Nanobody design against a Micromonospora PIN-domain protein

The target was a predicted nucleic acid-binding protein from Micromonospora that contains a PIN domain.

Target sequence, possibly one domain of the protein: MFLDANVLYSRTLRDWICLLALESAYDLRYSEDVLAEWMYRLRRKRPELSEHAIGGQRRKFVAAFPNGMVTGCSPGSVPCPPDPDDRHVLAAALHGGVDVLVTNDRQGREAFPPECVRDHLEVQTADEFLDHVAEASMDLVWRVLARQLDYYRRTRGTGD

Starting nanobody, numbered sequentially along the chain: QVQLVESGGGLVQPGGSLRLSCAASGFTLSDFLSSWVRQAPGEGFEWVSSIWPFGIVRDGDSAKGRFTTSRDDAKNTLYLQMSNLQPEDTGVYYCATLEVEGGKLQLYSWGQGTQVTVSS

All structures and binding effects described here were computed, and none was measured.

1. The mutant F54Y, R58K, V100Y was expected to bind more weakly than the starting design, which remained the running best. In CDR2, Tyr54 gained a hydrogen bond to target Ser10 but lost the phenylalanine's packing on target Thr12 and Leu130. Lys58 kept the salt bridges to target Asp131 and Glu135, though not the arginine's hydrogen bond to the Asp131 backbone. In CDR3, Tyr100 lost the valine's contact with target Trp16.

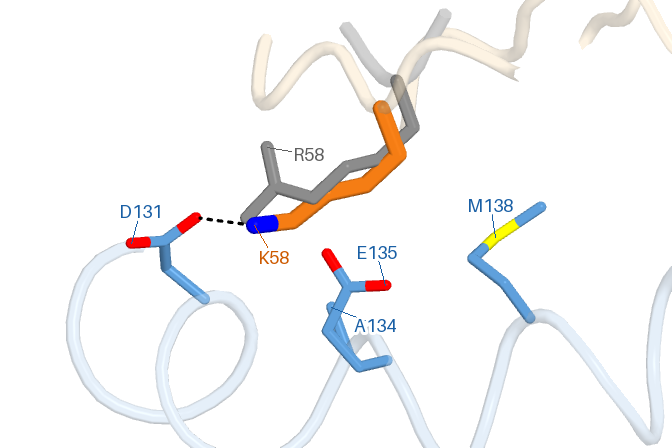
R58K beside target Asp131, Ala134, Glu135 and Met138, with the old side chain gray, the new one orange and target residues blue. In every panel, a dashed line is a polar contact in that particular model; some don't hold up in repeat predictions, and the text doesn't count them.

2. Together, D31E, S35R and G103Q were predicted to weaken binding greatly. The original residues had only grazed the target, and the mutant had no reliable pose. A long, charged arginine at CDR1 position 35 may have suited the nonpolar surface around target Leu145 poorly.

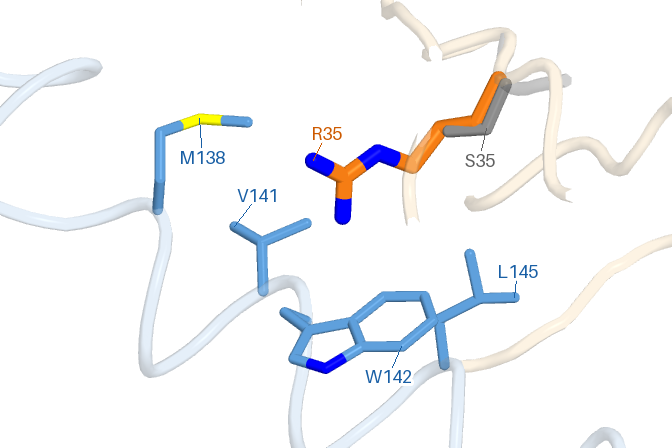
S35R with target Met138, Val141, Trp142 and Leu145.

3. With P53E, I56M and V100I, the modelled interface improved, and this mutant became the running best. In CDR2, Glu53 kept the proline's contacts with target Thr12 and Trp16 and added a hydrogen bond to Trp16, while Met56 held target Leu130 and Asp131 but left Asp127. Ile100 met the same target residues as valine (Asp15, Trp16 and Leu19), perhaps filling the space better with its extra carbon. Binder Trp52 also gained a hydrogen bond to target Ser137. No single swap could be credited.

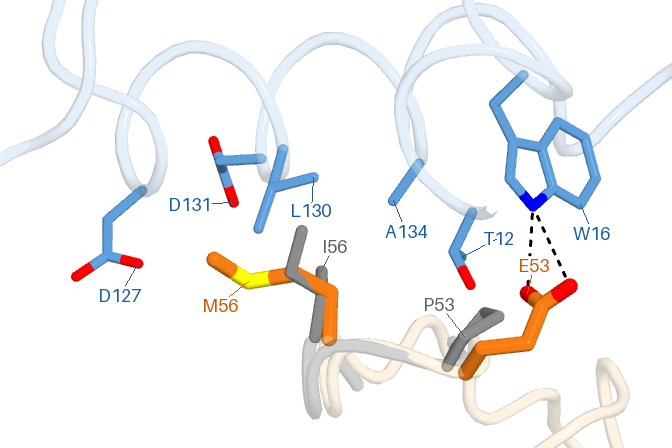
I56M and P53E among target Thr12, Trp16, Asp127, Leu130, Asp131 and Ala134.

4. The swaps F54I, L105Y and L107W gave a mutant expected to be a much weaker binder. The pose shifted, and Ile54 had no lasting contact where phenylalanine had met target Trp16, Leu130 and Val133. In CDR3, Tyr105 left target Leu140 and Val144 and hydrogen-bonded to the Leu130 backbone. Trp107 lost the leucine's backbone hydrogen bond to target Gln148 and its packing on Tyr152. The two large rings may not have fitted where the leucines had sat.

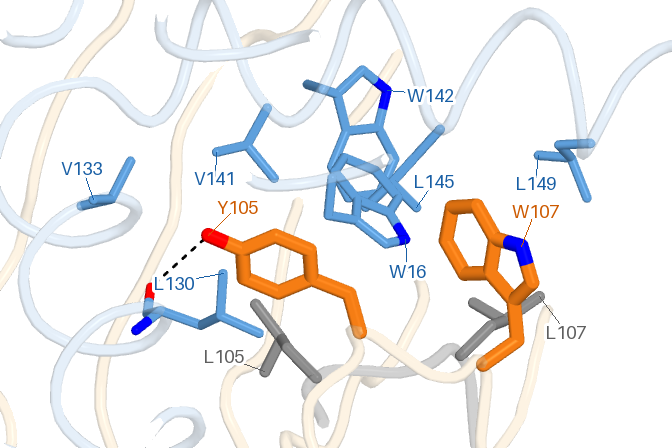
L105Y and L107W, with the old binder laid onto the new pose, near target Trp16, Leu130, Val141, Trp142, Leu145 and Leu149.

5. The combination L33S, E53P, F54W was predicted to strengthen binding and became the running best, keeping Met56 and Ile100. Trp54 spanned target Leu13, Trp16, Asp127 and Leu130, where phenylalanine had touched Trp16, Leu130 and Val133. The broader ring plausibly covered this largely nonpolar patch better, though its effect was not isolated. In CDR1, Ser33 kept target Trp16 but lost Val141. The restored Pro53 touched only target Thr12, so the glutamate's hydrogen bond appeared dispensable.

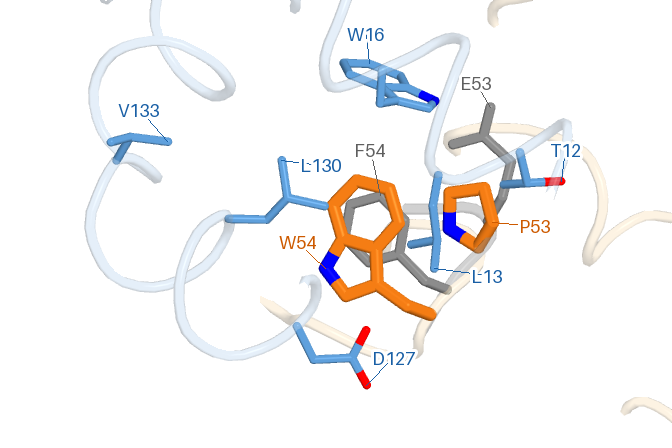
F54W and E53P with target Thr12, Leu13, Trp16, Asp127, Leu130 and Val133.

6. When S35D, P53R and G103S were made, the modelled interface deteriorated sharply, and no dependable pose emerged. Binder Pro53 had rested on target Thr12, and binder Ser35 had lain at the edge of target Val141 and Leu145. Burying an aspartate beside those hydrocarbon side chains would probably be costly.

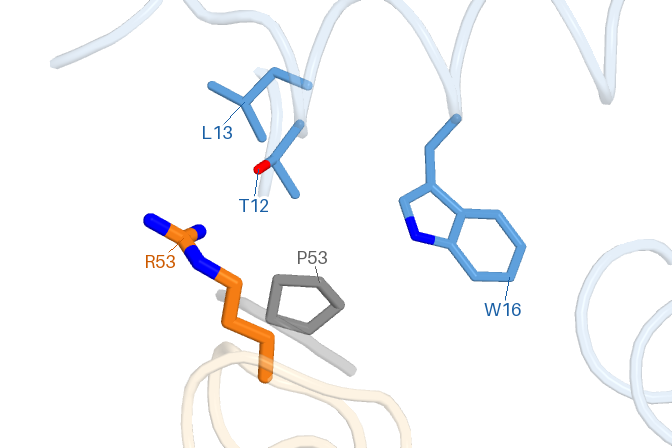
P53R near target Thr12, Leu13 and Trp16.

7. The set W52F, I100L, Y108F was predicted to be very harmful. In CDR2, Phe52 retained target Trp16 and Val141 but no longer reached Ser137 or Met138, as the tryptophan had. Leu100 kept the isoleucine's partners, and binder position 108 made no persistent contact either way. The smaller ring at 52 was therefore the likeliest cause.

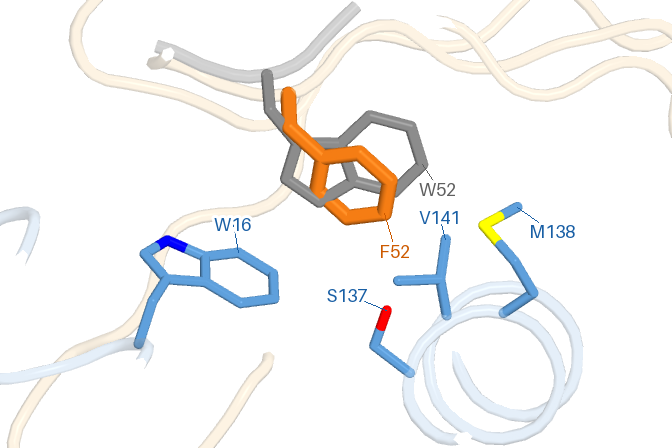
W52F against target Trp16, Ser137, Met138 and Val141.

8. A mutant carrying W54V, A96M and L105Q was expected to bind far more weakly. It had no trustworthy pose, but the old contacts suggested why. Valine removed the broad ring at binder position 54, and polar glutamine replaced a leucine nestled among target Trp16, Leu19, Leu140, Val141 and Val144, all hydrophobic. Binder Ala96 had only brushed target Leu145.

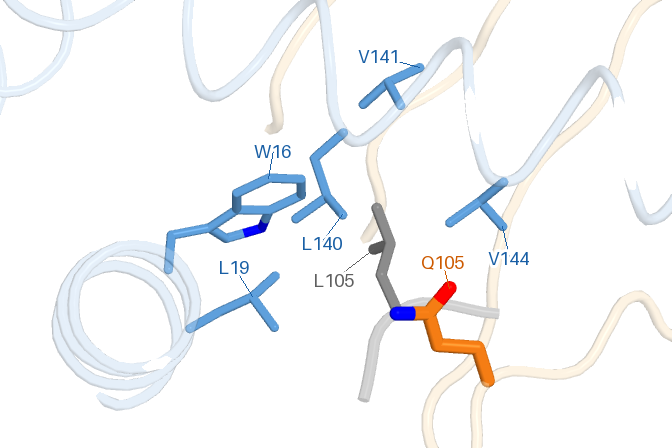
L105Q, with the mutant laid onto the earlier design's pose, among target Trp16, Leu19, Leu140, Val141 and Val144.

9. For S35L, L105I and L107A, the prediction was a large loss of binding strength, without a settled pose. Alanine was probably too short to replace binder Leu107 against target Gln148, Leu149 and Tyr152. Ile105 remained hydrophobic but branched closer to the backbone, and Leu35 added bulk where serine had hardly touched the target.

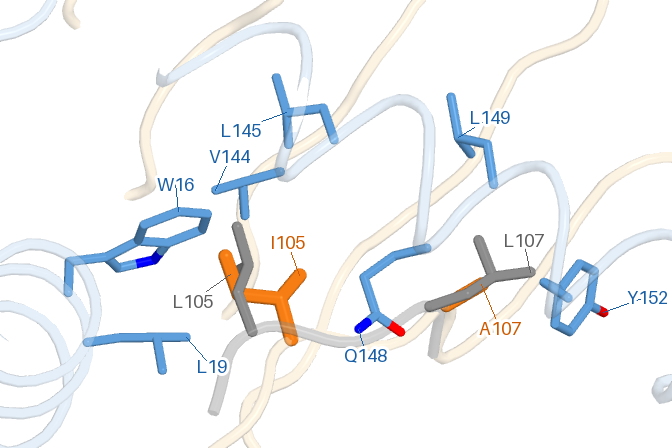
L105I and L107A beside target Trp16, Leu19, Val144, Leu145, Gln148, Leu149 and Tyr152.

10. The modelled interface deteriorated markedly with S35N, I100V and Q106E. Asn35 packed on target Leu145, placing a polar amide against a nonpolar side chain. Val100 kept the isoleucine's partners, and Glu106 stayed as peripheral as the glutamine. Elsewhere, binder Leu107 lost its backbone hydrogen bond to target Gln148, and binder Trp54 lost target Leu13, which may have contributed.

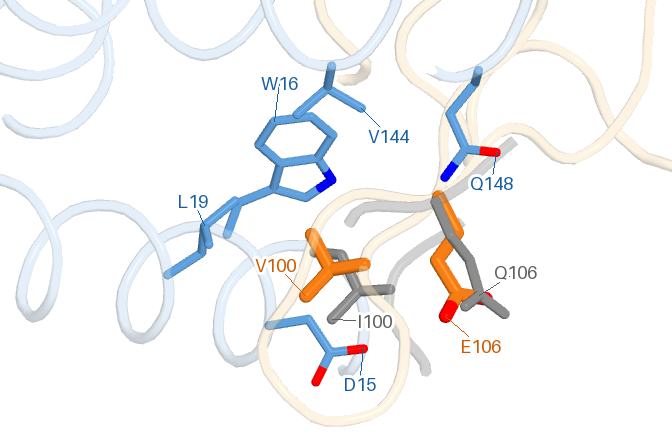
I100V and Q106E with target Asp15, Trp16, Leu19, Val144 and Gln148.

11. Combining S50G, M56F and K104R was predicted to weaken binding substantially. Phe56 touched target Asp131 but lost the methionine's contact with Ala134, perhaps because a rigid ring adapted less well to the helix. Gly50 and Arg104 lost faint contacts with target Val141 and Leu19, respectively, and binder Leu98 left target Val144. These small changes did not fully explain so large a decline.

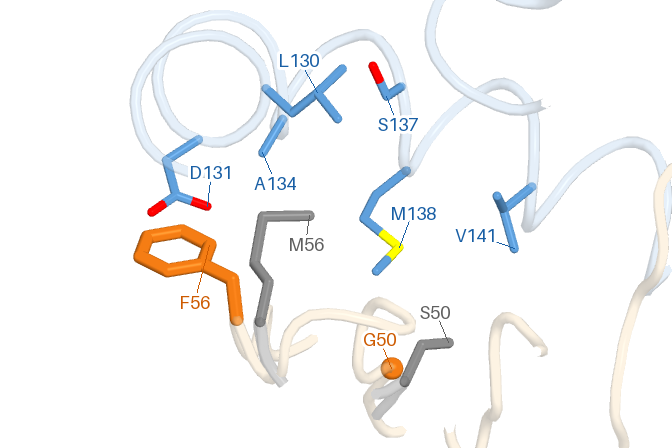
M56F and S50G near target Leu130, Asp131, Ala134, Ser137, Met138 and Val141.

12. The mutant W52V, L98W, L107N was expected to be a far weaker binder. Its pose moved, and Val52 lost all the tryptophan's partners, merely skimming target Trp142. In CDR3, Trp98 traded target Val141 and Val144 for Trp142 while keeping Leu145. Asn107 held only target Tyr152, without the backbone hydrogen bond to Gln148. Removing bulk at 52 while adding it at 98 probably spoiled the fit.

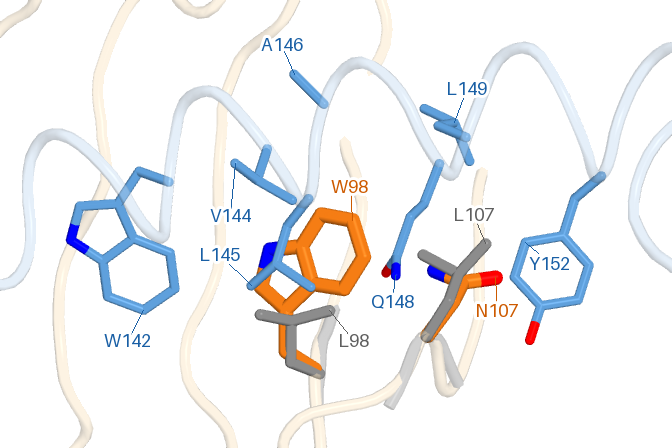
L98W and L107N with target Trp142, Val144, Leu145, Ala146, Gln148, Leu149 and Tyr152.

13. Three CDR3 swaps, L98I, I100P and K104R, were predicted to be very harmful together. No convincing pose was found. Binder Leu98 had lain on target Val141, Val144 and Leu145, and binder Ile100 on target Asp15, Trp16 and Leu19. Proline restricts the backbone and may have distorted the loop that presented both side chains.

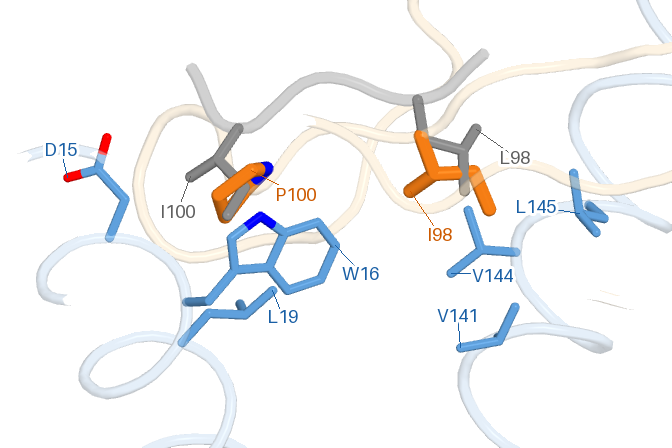
I100P and L98I beside target Asp15, Trp16, Leu19, Val141, Val144 and Leu145.

14. With P53T, R58K and L98I, the modelled interface deteriorated severely. Thr53 kept the proline's contact with target Thr12. Lys58 packed on target Ala134 and Met138 but lacked the arginine's salt bridge to Asp131, and Ile98 lost target Val144. Preserving charge or hydrophobicity was apparently not enough, and side-chain shape may also have mattered.

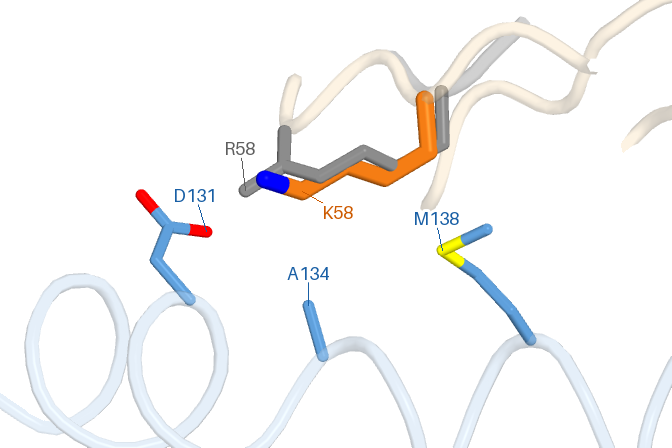
R58K with target Asp131, Ala134 and Met138.

15. The swaps R58N, L98D and L107I were predicted to reduce affinity greatly, and the pose could not be placed with confidence. Neutral Asn58 could not form the arginine's salt bridge with target Asp131. Asp98 brought a charge to a position that had faced target Val141, Val144 and Leu145, probably a poor match. Ile107 altered the branching of a side chain that had met target Leu149 and Tyr152.

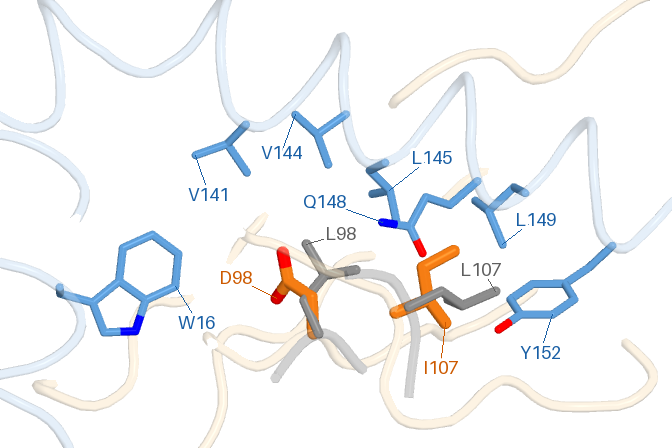
L107I and L98D near target Val141, Val144, Leu145, Gln148, Leu149 and Tyr152.

16. A much weaker binder was expected from L98S, G103V and L107F. The pose was uncertain, leaving only the old contacts as a guide. Ser98 offered little nonpolar surface to the target helix, and Phe107 was bulkier than the leucine that had lain along it. Val103 may have stiffened CDR3 where glycine had passed close to target Leu19 and Leu22.

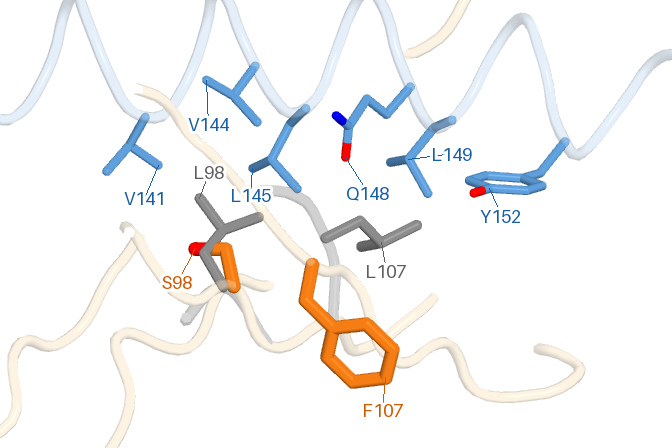
L107F and L98S, with the mutant laid onto the earlier design's pose, beside target Val141, Val144, Leu145, Gln148, Leu149 and Tyr152.

17. The mutant M56I, R58K, K104R was predicted to weaken binding. Ile56 kept target Asp131 and Ala134, Lys58 formed salt bridges with both target Asp131 and Glu135, and Arg104 stayed at the fringe. Binder Trp52 and Trp54 each gained a hydrogen bond, although Trp54 lost target Asp127. The contacts, which looked richer overall, did not explain the result.

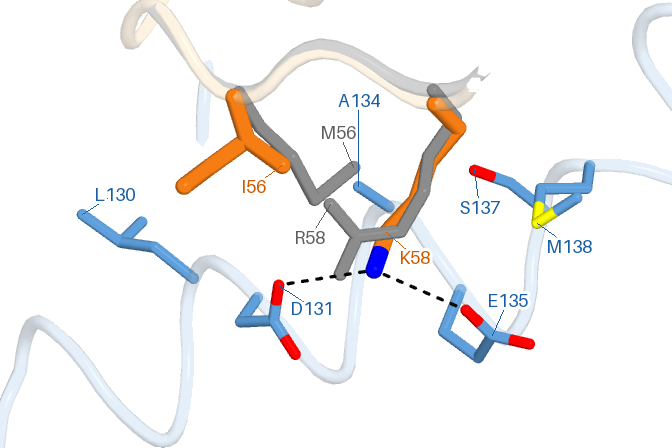
R58K and M56I among target Leu130, Asp131, Ala134, Glu135, Ser137 and Met138.

18. Making R58V, L98I and I100M was predicted to be highly harmful, and no credible pose resulted. Val58 removed the charge that had paired with target Asp131. Ile98 and Met100 stayed hydrophobic but may have fitted less well against target Val144 and Trp16, respectively. As in both other mutants containing it, L98I could not be separated from its companions.

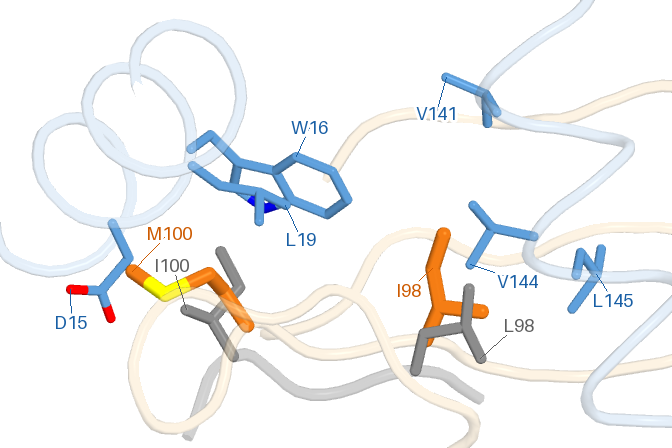
I100M and L98I with target Asp15, Trp16, Leu19, Val141, Val144 and Leu145.

The best design overall was mutant 5, which differed from the start by L33S, F54W, I56M and V100I. It was expected to be a much stronger binder than the start, although its modelled interface was only moderately confident.

Final sequence: QVQLVESGGGLVQPGGSLRLSCAASGFTLSDFSSSWVRQAPGEGFEWVSSIWPWGMVRDGDSAKGRFTTSRDDAKNTLYLQMSNLQPEDTGVYYCATLEIEGGKLQLYSWGQGTQVTVSS

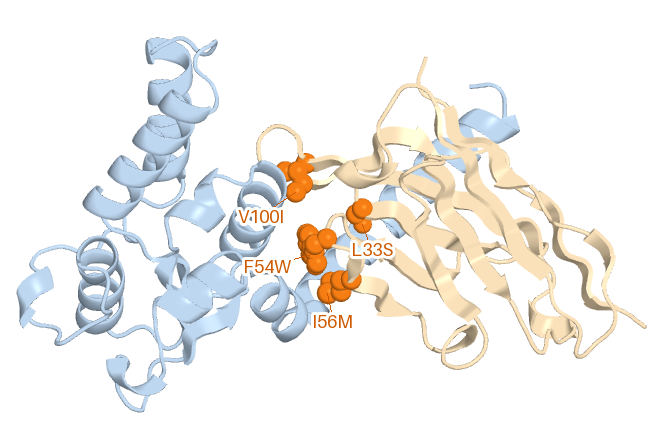
The whole final complex, with the target pale blue, the binder pale orange and the side chains that differ from the start as orange spheres.

For this target, the predictions favored broad hydrophobic coverage of its helices, with the caveat that every swap was tested alongside others. In CDR2, they favored large aromatic rings: Trp52 across target Trp16, Ser137, Met138 and Val141, and Trp54 across target Leu13, Trp16, Asp127 and Leu130. Flexible Met56 lay on target Asp131 and Ala134, and Arg58 supplied a positive charge for Asp131. Every mutant that replaced this arginine, even with lysine, was predicted to be weaker.

In CDR3, the predictions favored medium-sized aliphatic side chains. These were Leu98 on target Val141, Val144 and Leu145, Ile100 by target Trp16 and Leu19, Leu105 in the hydrophobic patch between those sites, and Leu107 on target Leu149 and Tyr152, with its backbone hydrogen bond to Gln148. The binder's framework residues Val37, Phe45, Trp47 and Trp110, never varied, extended the packing along the target from Met138 to Arg156.

The predictions argued against smaller side chains at binder positions 52 and 54, and against anything larger than serine at 35, whether charged, polar or hydrophobic. They also favored leaving the binder's leucines at 98, 105 and 107 alone, since every mutant that changed one, even to isoleucine, was expected to bind far more weakly.